User: The site on GlbO, a bacterial group 2 truncated hemoglobin, is rich in aromatic and aliphatic side chains, with arginines among them. How can a helical minibinder fit so much greasy surface while accommodating the charges?

The target sequence is: MAAPENFYEAVGGEQTFHRIVGRFYELVAKDEVLRPLYPDEDLGAAEERLRMFLVQYWGGPHTYSMQRGHPRLRMRHVPFRIGPTERDAWLRCMRIAVDEADLSDAHRAVLWDYLQMAANSLVNSPTS

The starting binder is: MTEKEYVEEMIEWKMERHDELKEELEKNKDDEKKSKKIRSKLFDVLRDGFYLLFYLSKLEKNE

This is the structural model for those sequences.
């Protein structure tokens, strides 16, 4: 048995992130602002990718392995932007998902704080 | 490579960069100026990852 030293393990690992991201995309599927940002096909790929990203970001398994030795790529300008309306809808859906996840008050506050700050930062700065 | 493949590779690079930055932060935790800059870069990874994931979702129309 290992004592977790990271946030991922502390909040319940894979099961917790599966719950949060799964619920988030259930809400996205019904949200008039967010749903049009995704193709009309199923949201499963988007859900899986967001879950794997968050899992690794907070200290879980590195499911985005780099088995191909690609040269370092510079992020180029991409042709779309996210505005305050999309941010607010995203945060509305994510807040519900996080609140329903049975986290301690302390863990919920930490997780929410990071997600909220990241979403706000998306709107405040262009990508580069 | 396709635009989708490019975005997927960029997300992988961001995650590798994140891991490197976490290690760098630990080495510099007592240097307030460097730690602040590293934390800002870590936050940029989260922001850029969200952006790339949104963009990747728009590209999923390719069956």
């Amino acid at each position: 048995m290992a004592a977790p030293e990271n946030f991922y393990e502390a909040v319940g690992g894979e099961q917790t992130f599966h719950r949060i991201v799964g619920r988030f995309y259930e809400l996205v599927a019904k949200d008039e602002v967010l749903r049009p940002l995704y193709p009309d096909e199923d949201l499963g790929a988007a859900e899986e990718r967001l879950r794997m990203f968050l899992v690794q970001y907070w200290g879980g398994p590195h499911t985005y392995s780099m088995q191909r030795g690609h040269p370092r790529l510079r992020m180029r300008h991409v042709p779309f932007r996210i505005g305050p309306t999309e941010r607010d809808a995203w945060l509305r859906c994510m807040r519900i998902a996080v609140d329903e996840a049975d986290l301690s008050d302390a863990h919920r506050a930490v997780l929410w704080d990071y997600l909220q700050m990241a979403a706000n930062s998306l709107v405040n700065s262009p990508t580069s | 490579m396709t635009e989708k493949e490019y975005v997927e590779e960029m997300i992988e690079w961001k995650m590798e960069r994140h891991d490197e930055l976490k290690e760098e932060l630990e080495k510099n935790k007592d240097d307030e100026k460097k730690s602040k800059k590293i934390r800002s870069k870590l936050f940029d990874v989260l922001r850029d990852g969200f952006y790339l994931l949104f963009y990747l979702s728009k590209l999923e129309k390719n069956e």

Expert: Its second helix supplies most of the hydrophobic contacts, while glutamates on both helices pair with target arginines. All structures and binding effects here are computed, so they are plausible estimates rather than measurements. Each step modifies the running best, initially this design.

User: Would W13M be expected to raise or lower binding?

Expert: Neither, most likely, so it is not kept. The binder's Trp13 rests against target His70 and Arg72, whereas methionine reaches Leu73, perhaps an even trade.

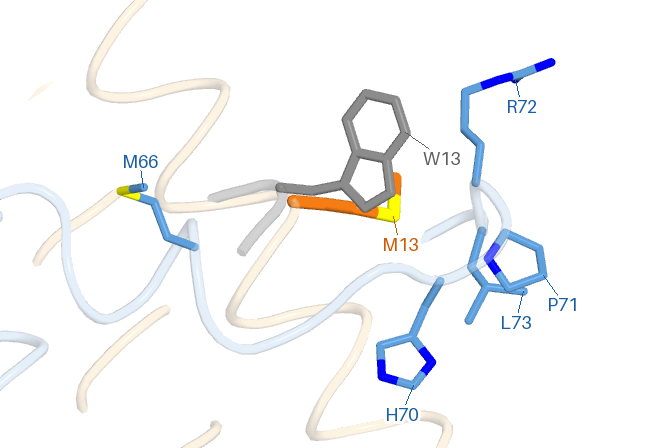
W13M, with the old side chain gray, the new one orange, and target residues including His70, Arg72 and Leu73 blue. The close-ups each come from a single predicted structure, whose polar contacts are dashed; the description keeps to bonds found in a majority of the models.

User: Does E20F make the modelled association less stable?

Expert: No, predicted stability is about the same, and the running best stands. Neither glutamate nor phenylalanine at this first-helix position keeps a lasting contact with the target.

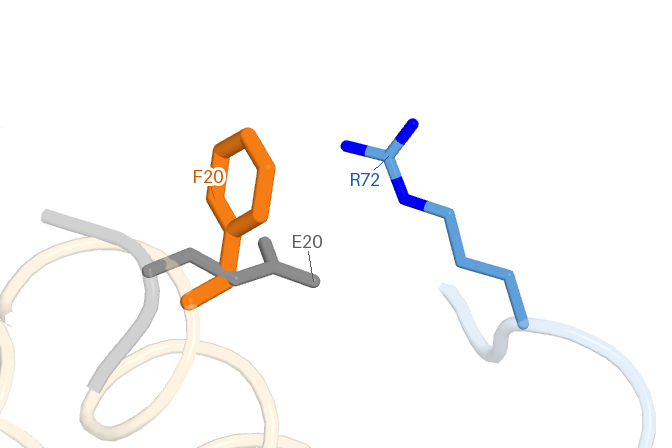
E20F with target Arg72.

User: Classify the predicted effect of I11Y with L56E as affinity-enhancing, affinity-reducing or neutral.

Expert: Strongly affinity-reducing, by prediction, so both are dropped. Binder Ile11 lies against target Tyr64, and binder Leu56 against target Arg49. The variant cannot be placed reliably, so its contacts cannot show which change is responsible.

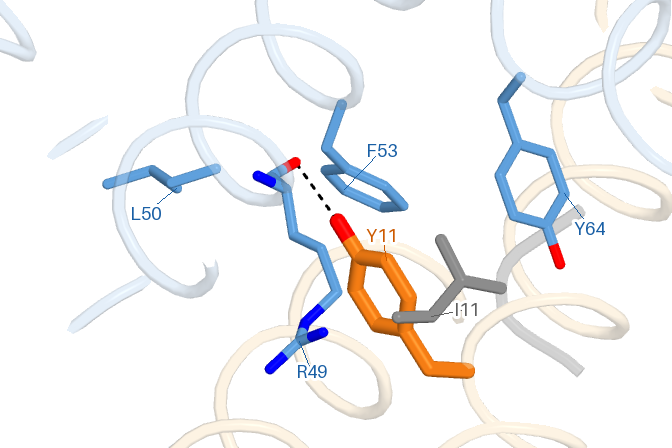
I11Y with target Arg49, Phe53 and Tyr64.

User: What do D48N and F54V do to computed affinity?

Expert: They are predicted to leave it about the same, and neither is kept. On the second helix, Phe54 meets target Leu37, Tyr38, Phe80, Ile82 and Trp90; valine gives up Tyr38 and Trp90. Binder position 48 loses a faint contact with target Met75. The large ring at 54 seems dispensable.

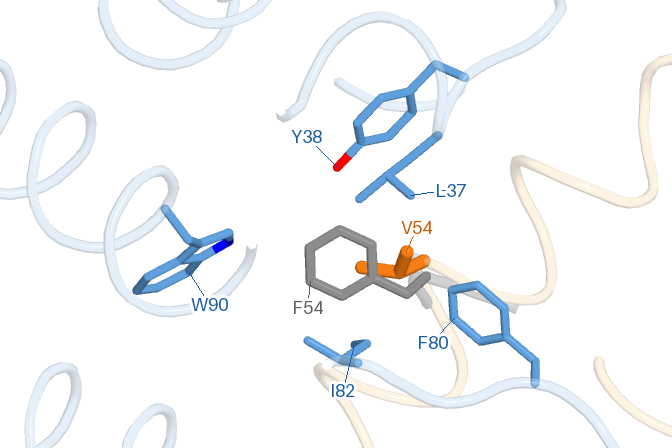
F54V with target Leu37, Tyr38, Phe80, Ile82 and Trp90.

User: Is M10F an improvement or a regression?

Expert: Neither; its computed binding is on par, so Met10 stays. This first-helix methionine touches target Leu73 and Met75, while phenylalanine retains only Met75. The added bulk apparently buys nothing.

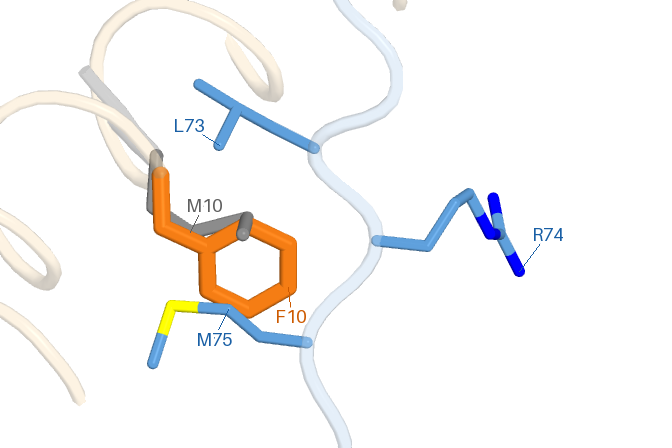
M10F with target Leu73, Arg74 and Met75.

User: Is the binder expected to bind better with F54M?

Expert: Yes, it is predicted to, and this becomes the running best. Methionine keeps target Phe80 and Ile82 but releases Leu37, Tyr38 and Trp90. Lost contacts do not explain a gain, though a flexible, unbranched chain may fit more easily than either a ring or valine.

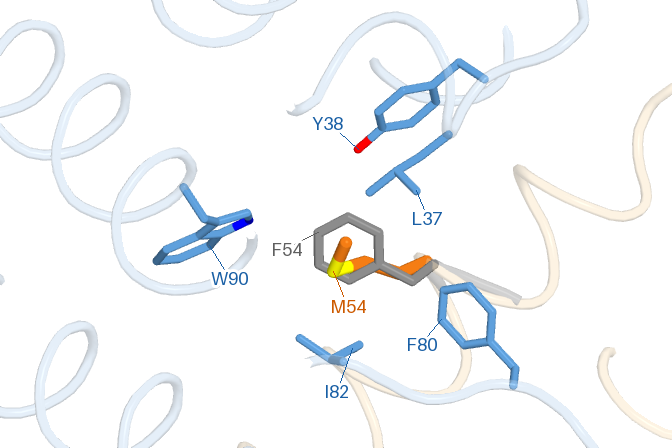
F54M with target Leu37, Tyr38, Phe80, Ile82 and Trp90.

User: Relative to the running best, would I11Y alone be expected to raise or lower binding?

Expert: It is predicted to lower it sharply, so Ile11 stays. Isoleucine sits against target Tyr64, but with tyrosine no dependable bound arrangement emerges. The ring may be too large for this spot, which could also account for the earlier result with L56E.

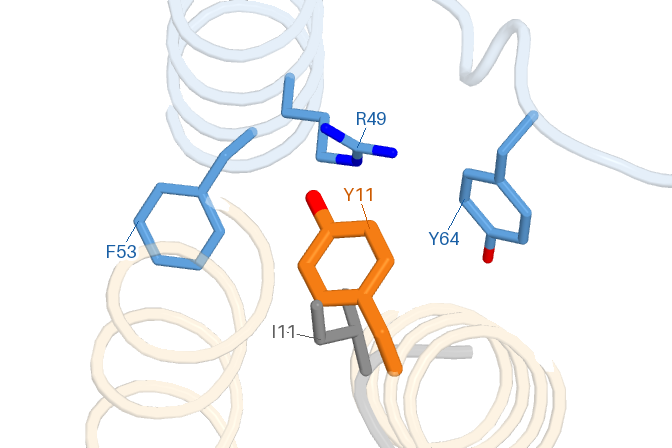
I11Y with target Arg49, Phe53 and Tyr64.

User: Are E12A, D19N and F50M together predicted to destabilize the association?

Expert: No, the modelled association becomes more stable, and all three carry forward. Binder Phe50, on the second helix, contacts target Leu50, Phe53, Leu54, Trp90, Leu115 and Ala118; methionine contacts Trp90, Ala118 and Ala119. Binder position 12 still only grazes the target, and Asn19 preserves the hydrogen bond to target His62.

The binder's Phe43 also gains target Tyr114, and its Met54 gains target Trp90. A slimmer residue at 50 may let the helix settle, but no single change can take the credit.

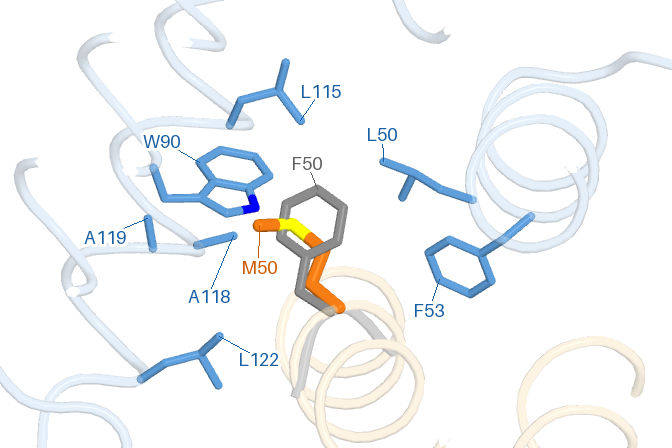
F50M with target Phe53, Trp90, Ala118 and Ala119.

User: How would you classify A12Q, F43V and L46Q together?

Expert: As greatly reducing predicted affinity, so none is retained. Binder Phe43 covers target Tyr114, Met117, Ala118 and Ser121, and binder Leu46 meets target Tyr57, Trp58, Tyr114 and Ala118. The binder's Ala12 is marginal. The variant has no trustworthy placement, plausibly because one hydrophobic anchor shrinks as its neighbour turns polar.

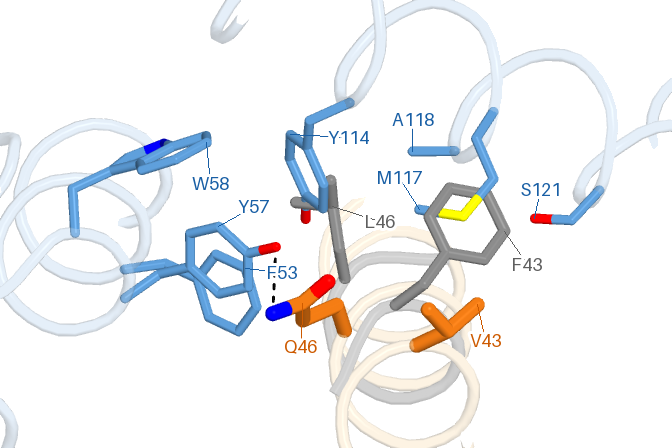
L46Q and F43V with target Tyr57, Trp58, Tyr114 and Met117.

User: What happens to predicted affinity with E9H, L46Y and L52I?

Expert: It is expected to fall steeply, and the running best stands. Binder His9 gains firmer contact with target His70 and Leu73, and position 52 keeps target Met75. Tyrosine at 46 adds target Phe53, Leu54 and Leu115 but loses Trp58. Meanwhile, binder Val45 and Met50 lose target Tyr57 and Ala118, respectively. The ring may displace its neighbours, though its effect is not isolated.

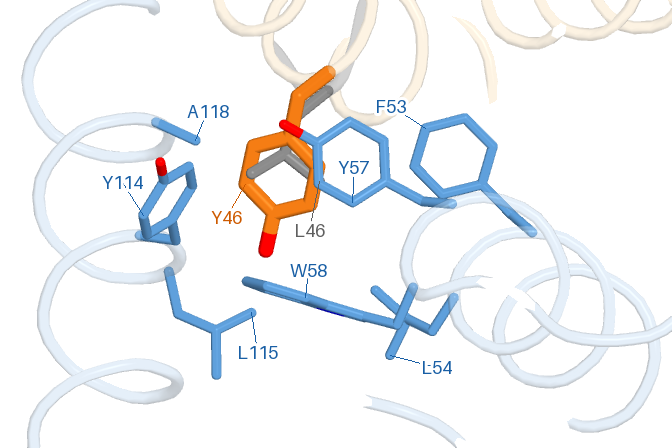
L46Y with target Phe53, Tyr57, Trp58 and Tyr114.

User: Is E9R with K61N an improvement or a regression?

Expert: Neither; predicted binding is comparable, and both are set aside. Binder position 9 only skims the target with either charge, and asparagine at 61 touches target Pro39 as lysine does.

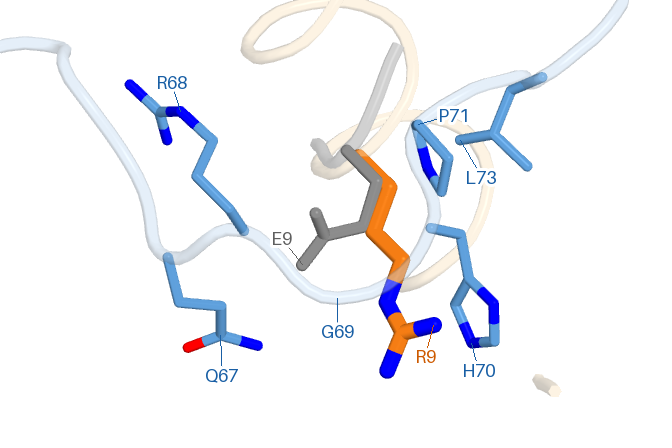
E9R with target Gln67, Arg68, His70 and Leu73.

User: Is modelled binding better with K22Q, L46Y and M50I?

Expert: No, it is predicted to be worse, so these are discarded. Binder Tyr46 adds target Leu54 and Leu115, while binder Val45 again loses target Tyr57. Isoleucine at 50 keeps target Trp90 but not Ala118 or Ala119, and position 22 loses only glancing contacts. Crowding by tyrosine is again a suspect, although the branched isoleucine could contribute.

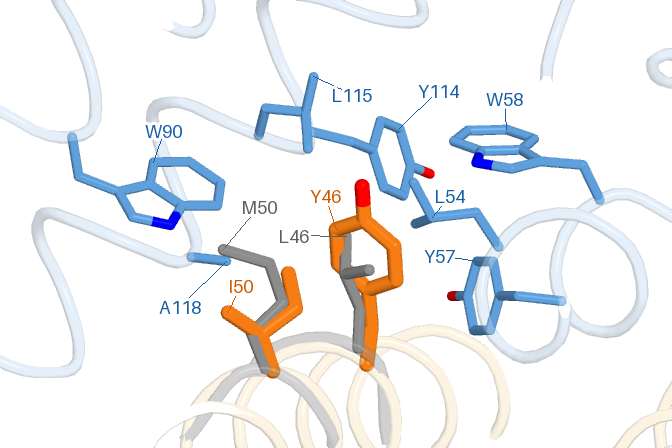
L46Y and M50I with target Tyr57, Trp90, Tyr114 and Ala118.

User: Would K41E be expected to raise or lower binding?

Expert: Neither; it is predicted to leave binding about the same, and Lys41 stays. This second-helix position has no persistent target partner with either charge.

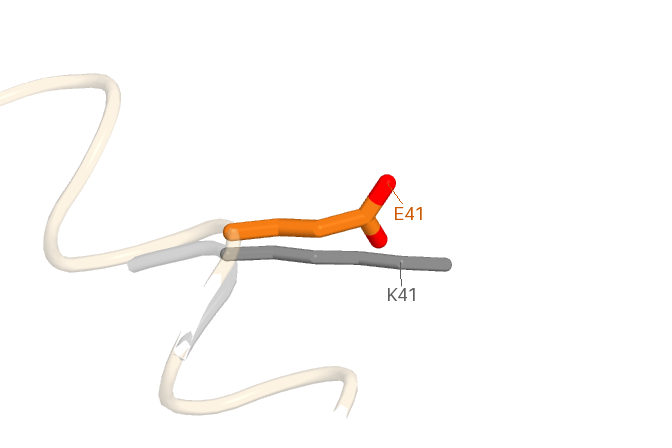
K41E, with no target residue near enough to draw.

User: Does W13M make the current modelled complex less stable?

Expert: No, computed stability is again similar, so Trp13 remains. Here tryptophan only brushes target His70, and methionine once more finds target Leu73 without evident benefit.

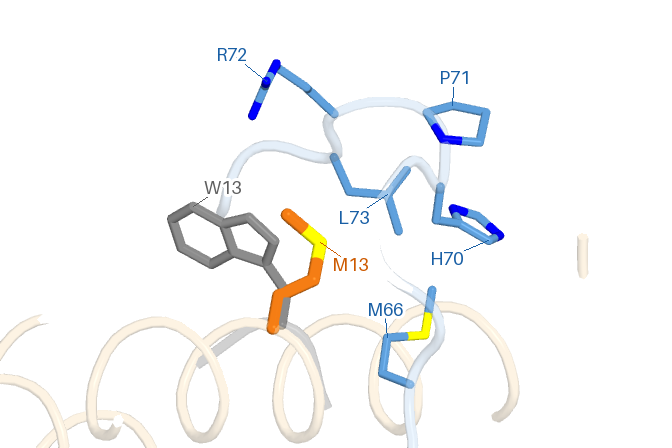
W13M with target His70, Pro71 and Leu73.

User: Is R39Y with K58Y expected to be affinity-enhancing, affinity-reducing or neutral?

Expert: Affinity-enhancing in the predictions, and both join the running best. Binder position 39 has no steady partner before or after. At 58, tyrosine replaces lysine against target Phe80, where an aromatic ring may be the better match. Elsewhere, binder Trp13 gains target His70 and Pro71, and binder Lys61 gains target Pro36, while binder Tyr6 loses its hydrogen bond to the backbone of target Arg76. The two changes' contributions cannot be separated.

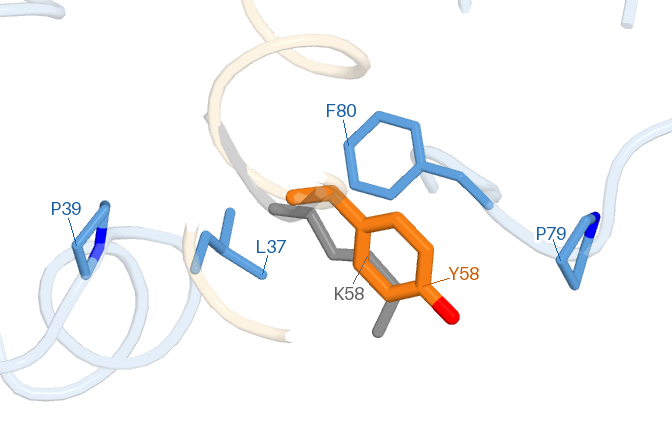
K58Y with target Leu37, Pro39, Pro79 and Phe80.

User: What is M50L expected to do to affinity?

Expert: It raises predicted affinity and is carried forward. Leucine keeps target Trp90 and exchanges Ala118 and Ala119 for Phe53, while binder Arg47 picks up target Ala118. Leucine's compact shape may fit between these aromatic rings, with less flexibility to lose than methionine.

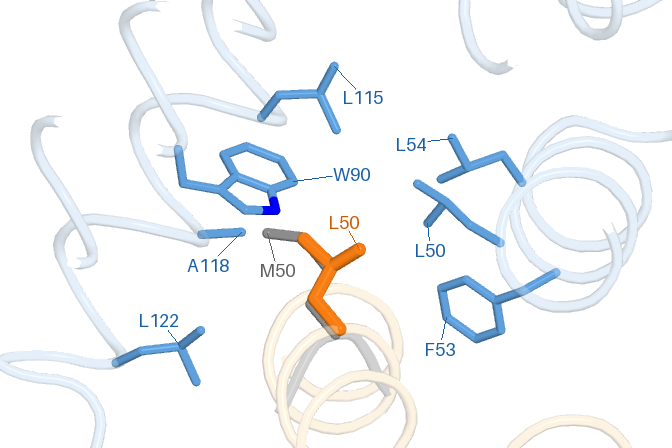
M50L with target Phe53, Trp90 and Ala118.

User: Is E26K an improvement or a regression over the running best?

Expert: Neither; modelled binding is level, and it is not adopted. Binder Glu26 has no regular target contact, and lysine only grazes target Glu5. The salt bridge from binder Glu3 to target Arg76 and the contact from binder Met54 to target Trp90 disappear at no apparent net cost.

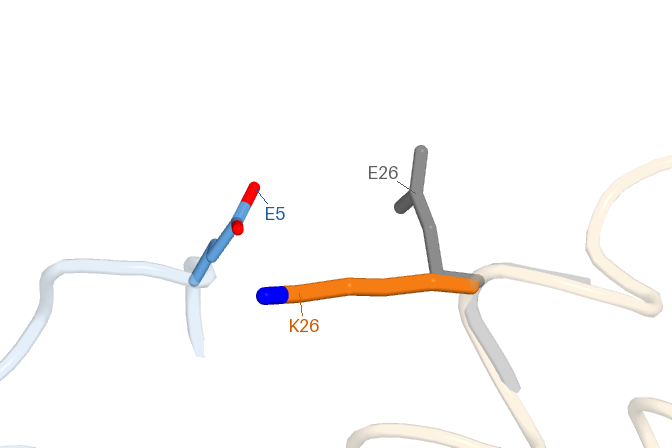
E26K with target Glu5.

User: Is the binder expected to bind better with K22L and Y55G?

Expert: No, much worse by prediction, so neither is kept. Binder Tyr55 lies against target Val78 and Phe80, which glycine scarcely reaches, while position 22 loses only a light touch on target His62. Binder Tyr58 and Leu59 gain target Pro79, but binder Phe43, Arg47 and Lys61 shed contacts. Glycine probably removes useful packing and loosens the helix, although K22L may share the blame.

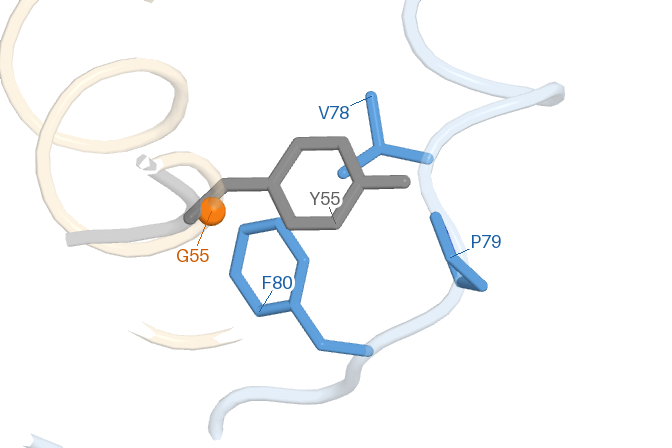
Y55G with target Val78, Pro79 and Phe80.

User: Which design is best overall?

Expert: The one carrying E12A, D19N, R39Y, F50L, F54M and K58Y. It is predicted to bind far better than the start, with a confidently modelled interface.

Its sequence is: MTEKEYVEEMIAWKMERHNELKEELEKNKDDEKKSKKIYSKLFDVLRDGLYLLMYLSYLEKNE

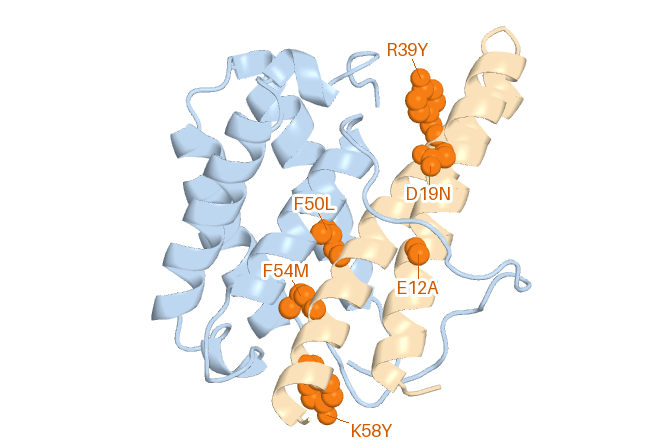
The final complex, with the target pale blue, the binder pale orange, and side chains that differ from the start as orange spheres.

User: What does this target want from a binder?

Expert: The predictions favor a hydrophobic second helix whose side chains fit rather than simply fill. That means leucine at 50, against target Phe53 and Trp90, and methionine at 54, against target Phe80, Ile82 and Trp90. Combined changes suggest keeping phenylalanine at 43 and leucine at 46 near target Tyr114, and tyrosines at 55 and 58 beside target Phe80. On the first helix, the predictions favor keeping isoleucine at 11 against target Tyr64.

Around this core, binder Tyr51 hydrogen-bonds to the backbone of target Phe80, and binder Glu3 and Glu60 pair with target Arg76 and Arg49, though no step tests those positions. The swaps at binder positions 10, 13, 20, 26 and 41 make little predicted difference.

The clearest thing to avoid is tyrosine at 11. With less certainty about the individual causes, the predictions also disfavor tyrosine or glutamine at 46, valine at 43, isoleucine at 50 and glycine at 55.